The starting design was an antibody Fv, a pair of heavy-chain and light-chain variable domains, for which modelling found no reliable placement on the target, a DUF503 domain-containing protein from Chloroflexota. All structures and binding effects here were computed rather than measured, and may be mistaken.

Target sequence: MIIGALELDLYLPEVRSLKEKRSVLKSLLARLRNTFNVAAAEVDKQDVWQSAVIGVATVTNSTRHADQIMNNAIHWIEDNYPQLMIVNHTSEIIS

Starting design: VH: QVQLVQSGAEVKKPGASVKVSCKAFGYTFTGHEIHWVRQAPGQGLEWVGWIAPSSGKTNYAQKFQGRVTMTRDTSISTAYMELSRLRSDDTAVYYCARLRNSSTRKTIWGQGTMVTVSS VL: DIQMTQSPSSVSASVGDRVTIACRASESISSFLNWYQQRPGKAPQLLIYAASRLRSGVPSRFSGSGSGTDFTLTINSLQPEDFATYYCQQMFGYLSTFGGGTKLEIK

Here is the predicted structure of the unmutated complex.
């Protein structure tokens, strides 16, 4: 069993309230889960307007497939949420 | 070649249902949402809903809740939109689209499917 | 559903004119606003995404501005090929909606 784990540090420079941030992230997380069949959640900075940390996890039988899903998720976010900046990301394969 | 190819024109009576297909070519079908948008003759664009092909999860505009069903068959890279209890004001061109918020990657539209509802 | 109100519904203008089209959202959509151009008989084409960012290949005479609820598309020095209908679209939440459209006619 292979677990791919991805953590994304996000900057949301155009968000003007905590309510706006939460609405954007709710959309992002739901679409991400449905598009890639991954688990996804906000894992830090819940009360900060212009920053968020999200976690993404996938279960697979292949290290290559786990890496592919995590890379595809990053590119998908850049394509669909250009208003956000991915400041940093870290990934890990857990076997 | 990346493209979306839709089924042909349909003529229906009021009260019937229509099911439009949208076959994807040239990209990984399960990696992208499919949106459905309609346009009545001489009118503007109206968003109907979207489907995530990987999960089958859907979201519909409030106006269409209870009348629209979006499905897909990943084995043939095809999305479907079924609209029931048709009315004359459902007469429109129905588009499927892969919509994007990106500078370089194209938004791709199907060619459209004319659905005419008349008695 | 977030309503998008677009104005004017039509405008007639001459080549070289500056044209401004407005779009208002019923609640804040941050900058999650796209502009499309649709020529007669064709599918819509994306012009501007994220309220103000031009898609690659779009002429610089097109510009977008705004955030929150009020948005503007401006065409500087109108050209004959700009005859089309223009739509705004929000993609803020789960659901999307289009504005009613603005038909631009060239005199």
């Amino acid at each position: 069993m292979i677990i791919g784990a991805l953590e994304l540090d996000l900057y949301l420079p155009e968000v003007r309230s905590l309510k706006e941030k939460r609405s954007v992230l709710k959309s992002l997380l739901a679409r991400l889960r449905n598009t890639f069949n991954v688990a996804a959640a906000e894992v830090d900075k819940q009360d900060v307007w212009q920053s968020a940390v999200i976690g993404v996890a996938t279960v697979t039988n292949s290290t290559r497939h786990a890496d592919q899903i995590m890379n595809n998720a990053i590119h998908w976010i850049e394509d669909n949420y250009p208003q956000l900046m991915i400041v940093n990301h870290t990934s890990e394969i857990i076997s | 070649q990346v493209q979306l190819v839709q089924s042909g024109a349909e003529v229906k009576k009021p009260g019937a249902s229509v099911k439009v297909s949208c076959k994807a070519f040239g990209y990984t079908f399960t990696g992208h949402e499919i949106h459905w948008v309609r346009q009545a003759p001489g009118q503007g664009l109206e968003w109907v809903g979207w489907i995530a092909p990987s999960s089958g999860k859907t979201n519909y505009a409030q106006k269409f809740q209870g009348r629209v069903t979006m499905t897909r068959d990943t084995s043939i890279s095809t999305a479907y939109m079924e609209l029931s209890r048709l009315r004359s004001d459902d007469t429109a061109v129905y588009y499927c689209a892969r919509l994007r918020n990106s500078s370089t990657r194209k938004t791709i539209w199907g060619q459209g499917t004319m659905v005419t509802v008349s008695s | 559903d977030i309503q998008m109100t677009q104005s004017p519904s039509s405008v007639s203008a001459s080549v070289g004119d500056r044209v401004t089209i407005a779009c208002r959202a019923s609640e804040s959509i941050s900058s999650f606003l796209n502009w499309y151009q649709q020529r007669p008989g064709k599918a819509p084409q994306l012009l501007i995404y994220a309220a103000s960012r031009l898609r690659s290949g779009v002429p610089s005479r097109f510009s977008g501005s705004g955030s929150g609820t009020d948005f503007t598309l401006t065409i500087n020095s109108l050209q004959p090929e700009d005859f089309a209908t223009y739509y705004c679209q929000q993609m803020f939440g789960y659901l999307s909606t289009f504005g009613g459209g603005t038909k631009l006619e060239i005199k």

Residues are numbered sequentially along each chain, not by an antibody scheme. Each step made substitutions in the best design so far, called the template, and was judged against it.

## Step 1: heavy-chain K57N

Heavy-chain K57, in CDR-H2, had no assignable contacts because the starting pose was uncertain. The K57N variant was predicted to bind the target far better, and it became the template. The new asparagine hydrogen-bonded to target N37 and to the backbone of target N34. A short, neutral amide probably suited this polar site better than a long, positively charged side chain.

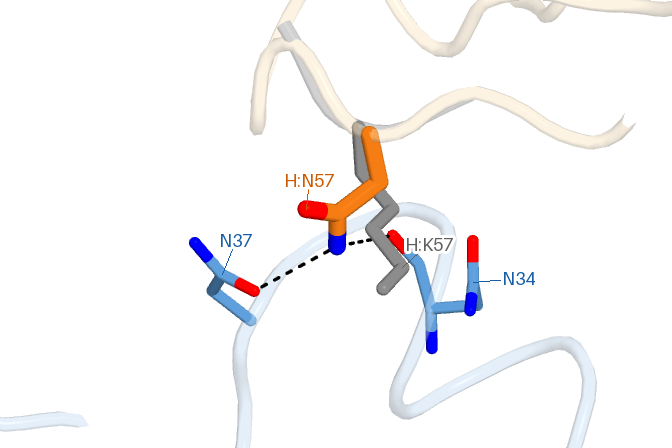
Heavy-chain K57N, with the old binder laid onto the new pose, showing the old side chain in gray, the new one in orange and target N34 and N37 in blue. Here and below, any dashes link polar atoms that lie close in one sampled model; the discussion ignores those that don't recur across predictions.

## Step 2: heavy-chain R100L

Heavy-chain R100, in CDR-H3, lay against target D79 and formed a salt bridge with it. For R100L, the model expected binding to rise, and the substitution was kept. Leucine only grazed target D79 and N80, but heavy-chain H32 and R105 gained contacts with that aspartate, and heavy-chain E33 gained a hydrogen bond to target T35. Some light-chain contacts were lost. The benefit seemed to come from the way neighbouring residues settled once the arginine was gone.

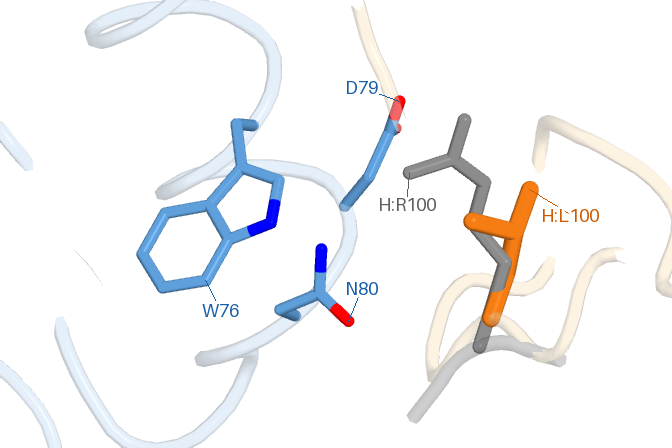
Heavy-chain R100L beside target W76, D79 and N80.

## Step 3: heavy-chain N101E

Heavy-chain N101 shared a backbone hydrogen bond with target D79, bonded to the backbone of target N80, and rested on target N80 and P82. In this model, N101E appeared to leave the binder far worse at binding the target, so the template stood. Glutamate made only glancing contact, and heavy-chain E33 lost its hold on target W76. Unlike asparagine, a charged glutamate side chain cannot donate a hydrogen bond, and target D79 may also have repelled it.

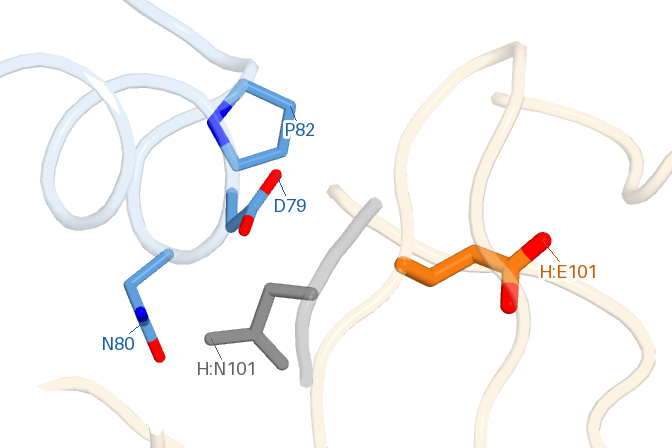
Heavy-chain N101E beside target D79, N80 and P82.

## Step 4: heavy-chain E33M

Heavy-chain E33, in CDR-H1, formed a salt bridge with target R31, and both hydrogen-bonded to and packed against target T35 and W76. The E33M variant was predicted to bind far worse and was set aside. It could not be placed on the target with confidence. Methionine has a similar length but no carboxylate, which suggested that the polar interactions anchored the complex.

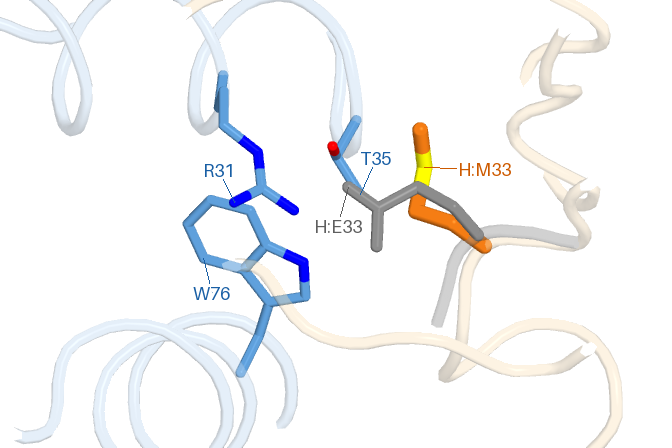
Heavy-chain E33M laid onto the template's pose, with target R31, T35 and W76.

## Step 5: heavy-chain S54N

Heavy-chain S54, in CDR-H2, sat against target F36. For S54N, the model expected binding to fall, and serine stayed. Asparagine touched the same phenylalanine, so the contacts did not explain the decline.

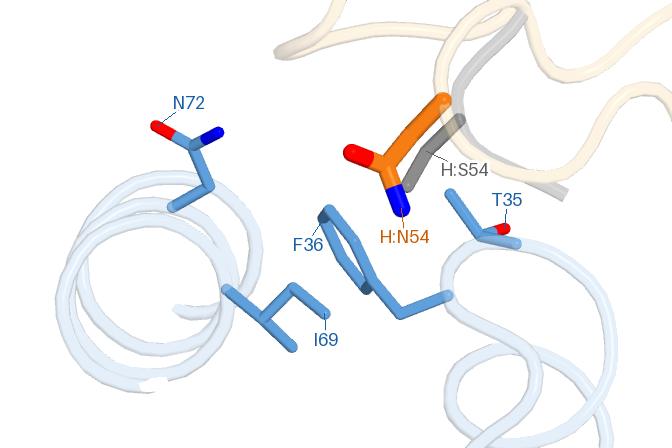
Heavy-chain S54N near target T35, F36, I69 and N72.

## Step 6: heavy-chain N57R

Heavy-chain N57 hydrogen-bonded to target N37 and the backbone of target N34. In this model, N57R appeared to make binding far worse, and it was not kept. Arginine leaned on target N34 without those bonds, while nearby heavy-chain S55 lost contacts with target T35 and F36. New light-chain contacts did not compensate. Like the original lysine, arginine was probably too long or unsuitably charged for this site.

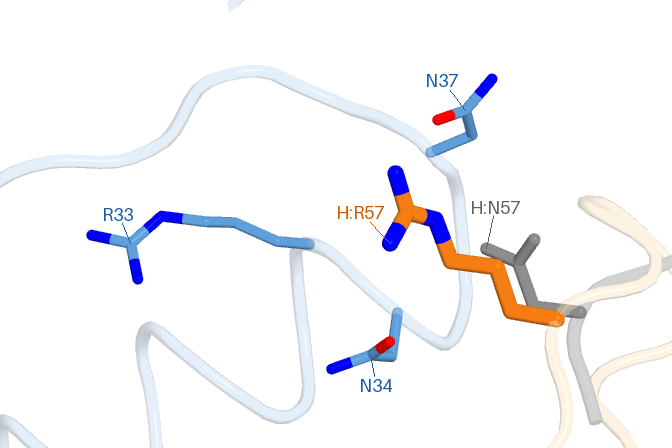
Heavy-chain N57R beside target R33, N34 and N37.

## Step 7: heavy-chain E33A

Heavy-chain E33, the partner of target R31, T35 and W76, was shortened to alanine. The E33A variant was computed to bind far worse, leaving the template unchanged. Again no dependable pose emerged. Since a small replacement and a long one both fared badly, the missing carboxylate was a likelier cause than crowding.

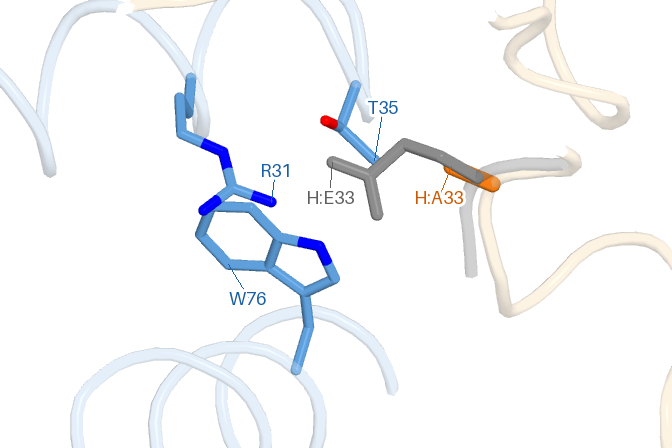
Heavy-chain E33A laid onto the template's pose, with target R31, T35 and W76.

## Step 8: heavy-chain S54Q + R105P

Heavy-chain S54 touched target F36, while heavy-chain R105, in CDR-H3, packed against target D79 in a salt bridge. For S54Q + R105P, the model expected binding to rise, and both entered the template. Glutamine kept the contact with target F36, reached target I69 and hydrogen-bonded to target Q68 and N72. Heavy-chain T30 also bonded to target N72, and proline stayed against target D79 without the charge pairing. Glutamine's extra methylene may have provided reach that asparagine lacked in step 5, although neither substitution was tested alone.

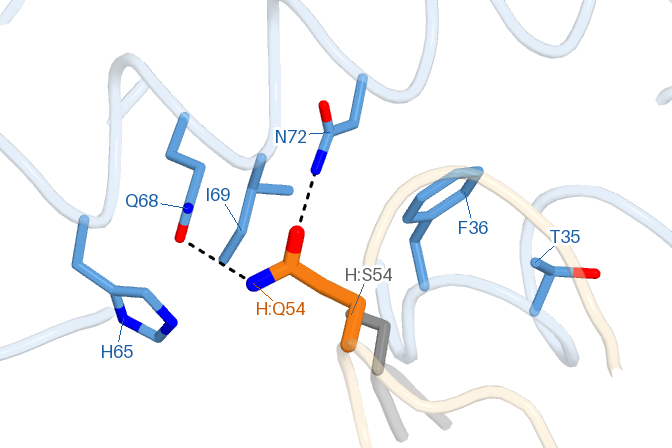
Heavy-chain S54Q among target F36, H65, Q68, I69 and N72.

## Step 9: heavy-chain S55N

Heavy-chain S55, in CDR-H2, bonded to the backbone of target T35 and touched target F36. The S55N variant was predicted to bind about equally well, and serine was retained. Asparagine bonded to the backbone of target F36 and touched target N37, apparently trading one set of contacts for a comparable set one residue along.

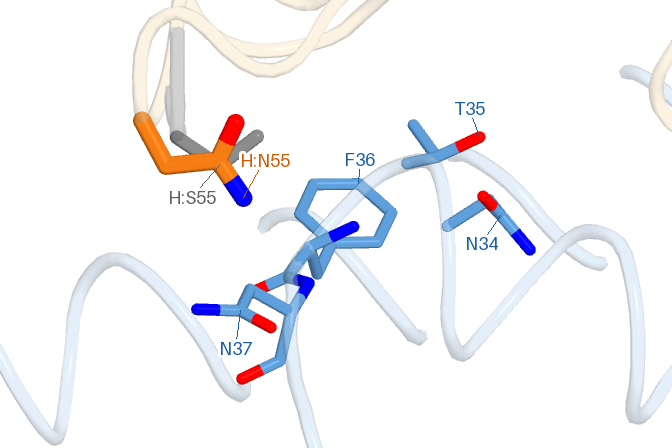
Heavy-chain S55N beside target N34, T35, F36 and N37.

## Step 10: light-chain S30W + G93Y + Y94Q

Light-chain S30, in CDR-L1, only brushed target S23 and V24. In CDR-L3, light-chain G93 scarcely reached target R31, and light-chain Y94 lay on target N34. In this model, S30W + G93Y + Y94Q appeared to improve binding, and all three were carried forward.

Tryptophan spread over target E14, V15, V24 and Q83, and the new tyrosine packed against target K26 and S27. Glutamine hydrogen-bonded to target N34 and the backbone of target A30, while heavy-chain N57 gained further contact with target N34. Fuller coverage of this helix plausibly helped, but the credit could not be assigned to one substitution.

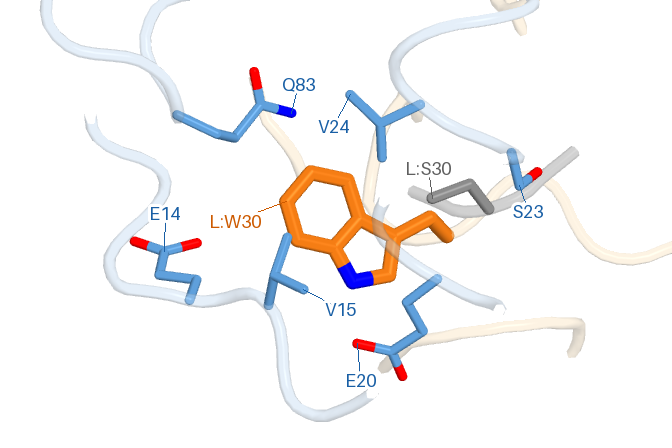
Light-chain S30W among target E14, V15, S23, V24 and Q83.

## Step 11: heavy-chain E33M + S102N + light-chain Y49G

Heavy-chain E33 engaged target R31, T35 and W76, heavy-chain S102 in CDR-H3 touched target D79, and light-chain Y49 in the framework rested on target P82. For this combination, the model expected binding to fall sharply, and none of it was kept. Methionine retained only packing against target T35, and glycine made no lasting contact. Asparagine bonded to the backbone of target E78 and touched target D79 and P82. Given step 4, E33M could account for the drop, though the other substitutions may have contributed.

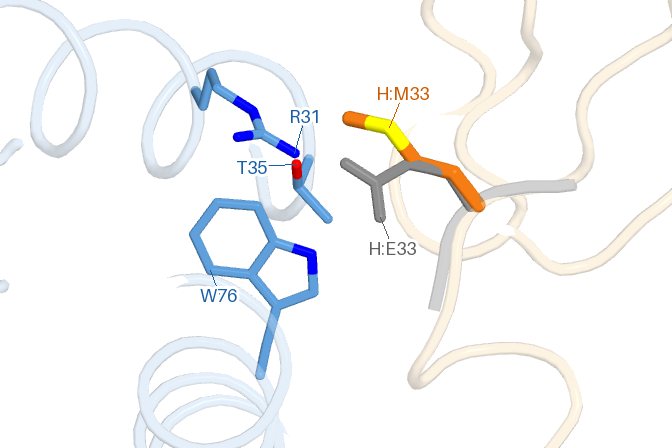
Heavy-chain E33M beside target R31, T35 and W76.

## Step 12: light-chain W30R

Light-chain W30 covered target E14, V15, V24 and Q83. In this model, W30R appeared to leave binding no better or worse, so tryptophan remained. Arginine kept the contact with target V24 and formed a salt bridge with target E20, which may have offset any cost of the lost aromatic packing.

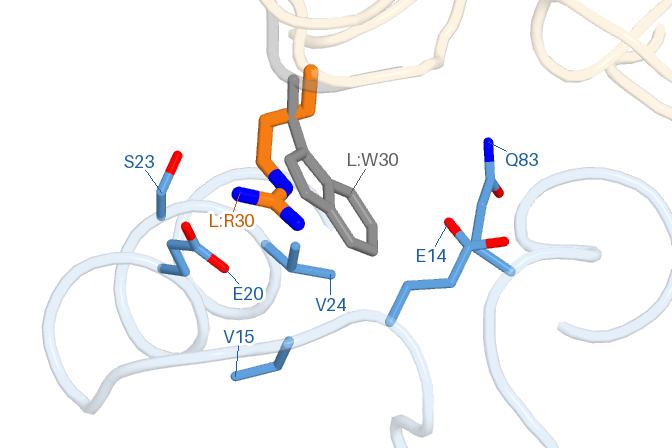
Light-chain W30R among target E14, V15, E20, V24 and Q83.

## Step 13: heavy-chain L99N + L100D

In CDR-H3, heavy-chain L99 lightly touched target N80, and heavy-chain L100 grazed target D79 and N80. The L99N + L100D variant was predicted to bind worse and was dropped. Asparagine gained a hydrogen bond to target N80, but aspartate found no stable partner, and heavy-chain H32 lost its contacts with target D79. As in step 3, an acid near that aspartate may have been unfavourable, although the two substitutions were not separated.

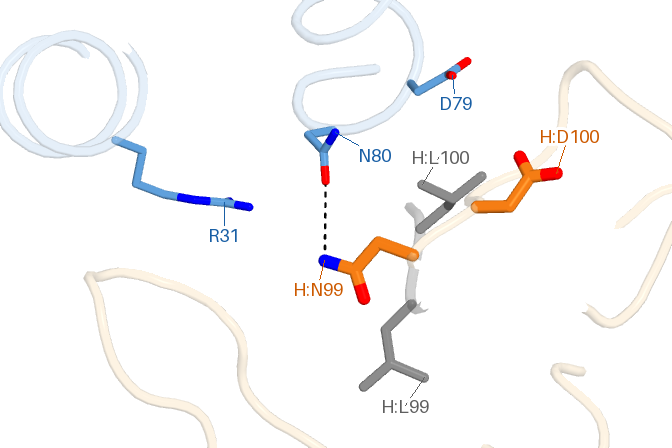
Heavy-chain L99N + L100D near target R31, D79 and N80.

## Step 14: light-chain W30N

Light-chain W30, lying across target E14, V15, V24 and Q83, was changed to asparagine. For W30N, the model expected binding to hold, and the template was unchanged. Asparagine merely skimmed target E20, S23 and V24. The tryptophan's broad contact therefore seemed dispensable, hinting that the gain in step 10 owed more to the CDR-L3 substitutions.

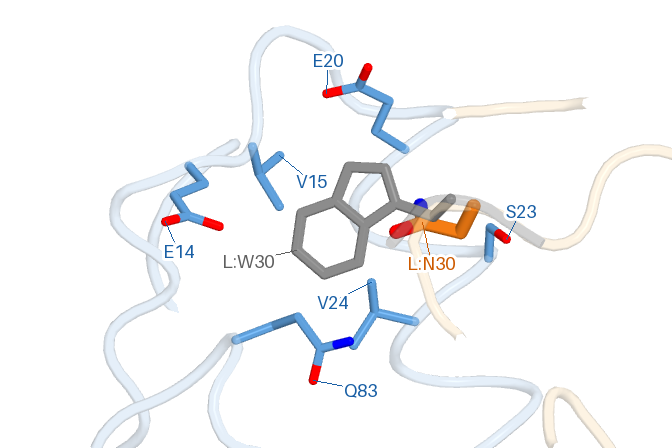
Light-chain W30N among target E14, V15, E20, S23, V24 and Q83.

## Step 15: heavy-chain Q54M + N57R + L100R

In this template, heavy-chain Q54 packed against target F36 and I69 and bonded to target H65 and N72. Heavy-chain N57 bonded to target N34 and N37, and heavy-chain L100 hardly touched target D79 and N80. In the model, Q54M + N57R + L100R appeared to leave binding far worse, and the variant was discarded.

Methionine kept the packing but lost the hydrogen bonds, and heavy-chain R57 bonded to target N37 but no longer to N34. Heavy-chain R100 regained its salt bridge with target D79, while heavy-chain H32 lost contact there. Each arginine had been disfavoured on its own, so both probably contributed; the effect of methionine remained unknown.

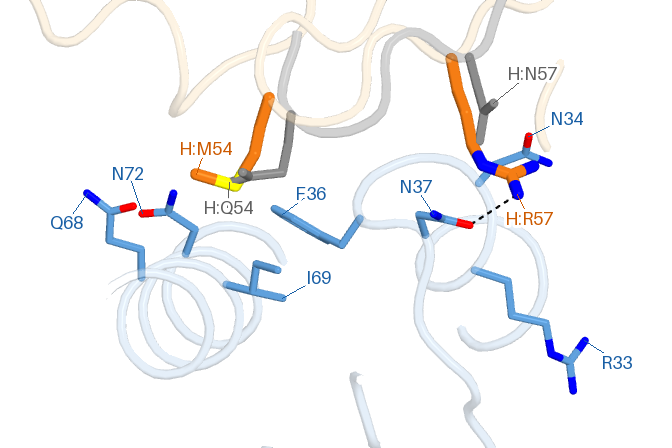
Heavy-chain Q54M + N57R near target N34, F36, N37, I69 and N72.

## Step 16: light-chain F32N

Light-chain F32, in CDR-L1, nestled against target V24, Y81 and Q83. The F32N variant was predicted to bind about equally well, and phenylalanine stayed. Asparagine hydrogen-bonded to target Q83, and the backbone of light-chain M91 bonded to target R31. These polar gains perhaps balanced the packing lost here and elsewhere in the light chain.

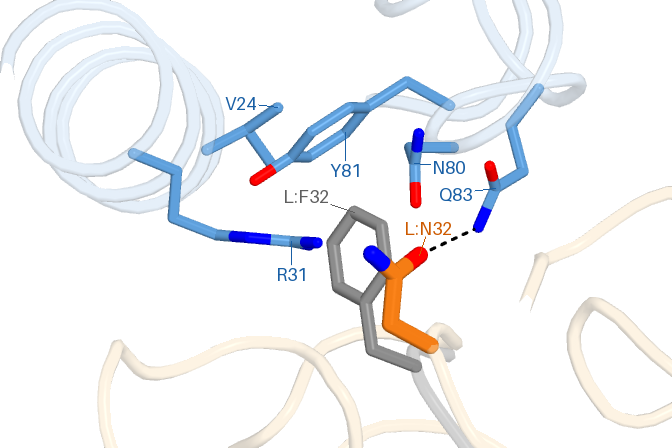
Light-chain F32N near target V24, R31, Y81 and Q83.

## The final design

The template from step 10 was the best overall and was predicted to bind far better than the start, now with a confidently modelled interface. It carried heavy-chain S54Q + K57N + R100L + R105P and light-chain S30W + G93Y + Y94Q.

Final design: VH: QVQLVQSGAEVKKPGASVKVSCKAFGYTFTGHEIHWVRQAPGQGLEWVGWIAPQSGNTNYAQKFQGRVTMTRDTSISTAYMELSRLRSDDTAVYYCARLLNSSTPKTIWGQGTMVTVSS VL: DIQMTQSPSSVSASVGDRVTIACRASESIWSFLNWYQQRPGKAPQLLIYAASRLRSGVPSRFSGSGSGTDFTLTINSLQPEDFATYYCQQMFYQLSTFGGGTKLEIK

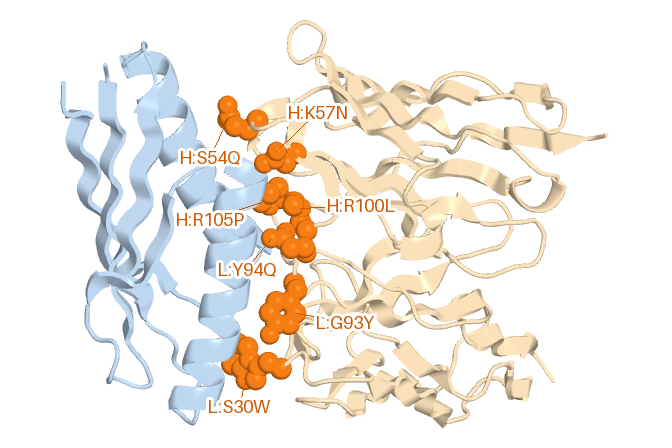
The final complex, with the target in pale blue, the binder in pale orange and side chains that differ from the start as orange spheres.

Against this target, the predictions favoured three polar residues most clearly: a carboxylate at heavy-chain 33 facing target R31, T35 and W76, a short amide at heavy-chain 57 for target N34 and N37, and another at heavy-chain 101 for the backbone around target D79 and N80. Leucine was preferred to arginine at heavy-chain 100, despite the lost salt bridge. Heavy-chain Q54 and P105 were favoured as a pair, and light-chain Y93 and Q94, along the helix from target K26 to N34, as part of a group. Light-chain 30 and 32 and heavy-chain 55 tolerated the alternatives tried on them singly.

The predictions argued against nonpolar residues at heavy-chain 33, long basic residues at heavy-chain 57, asparagine at heavy-chain 54, and acidic CDR-H3 residues close to target D79.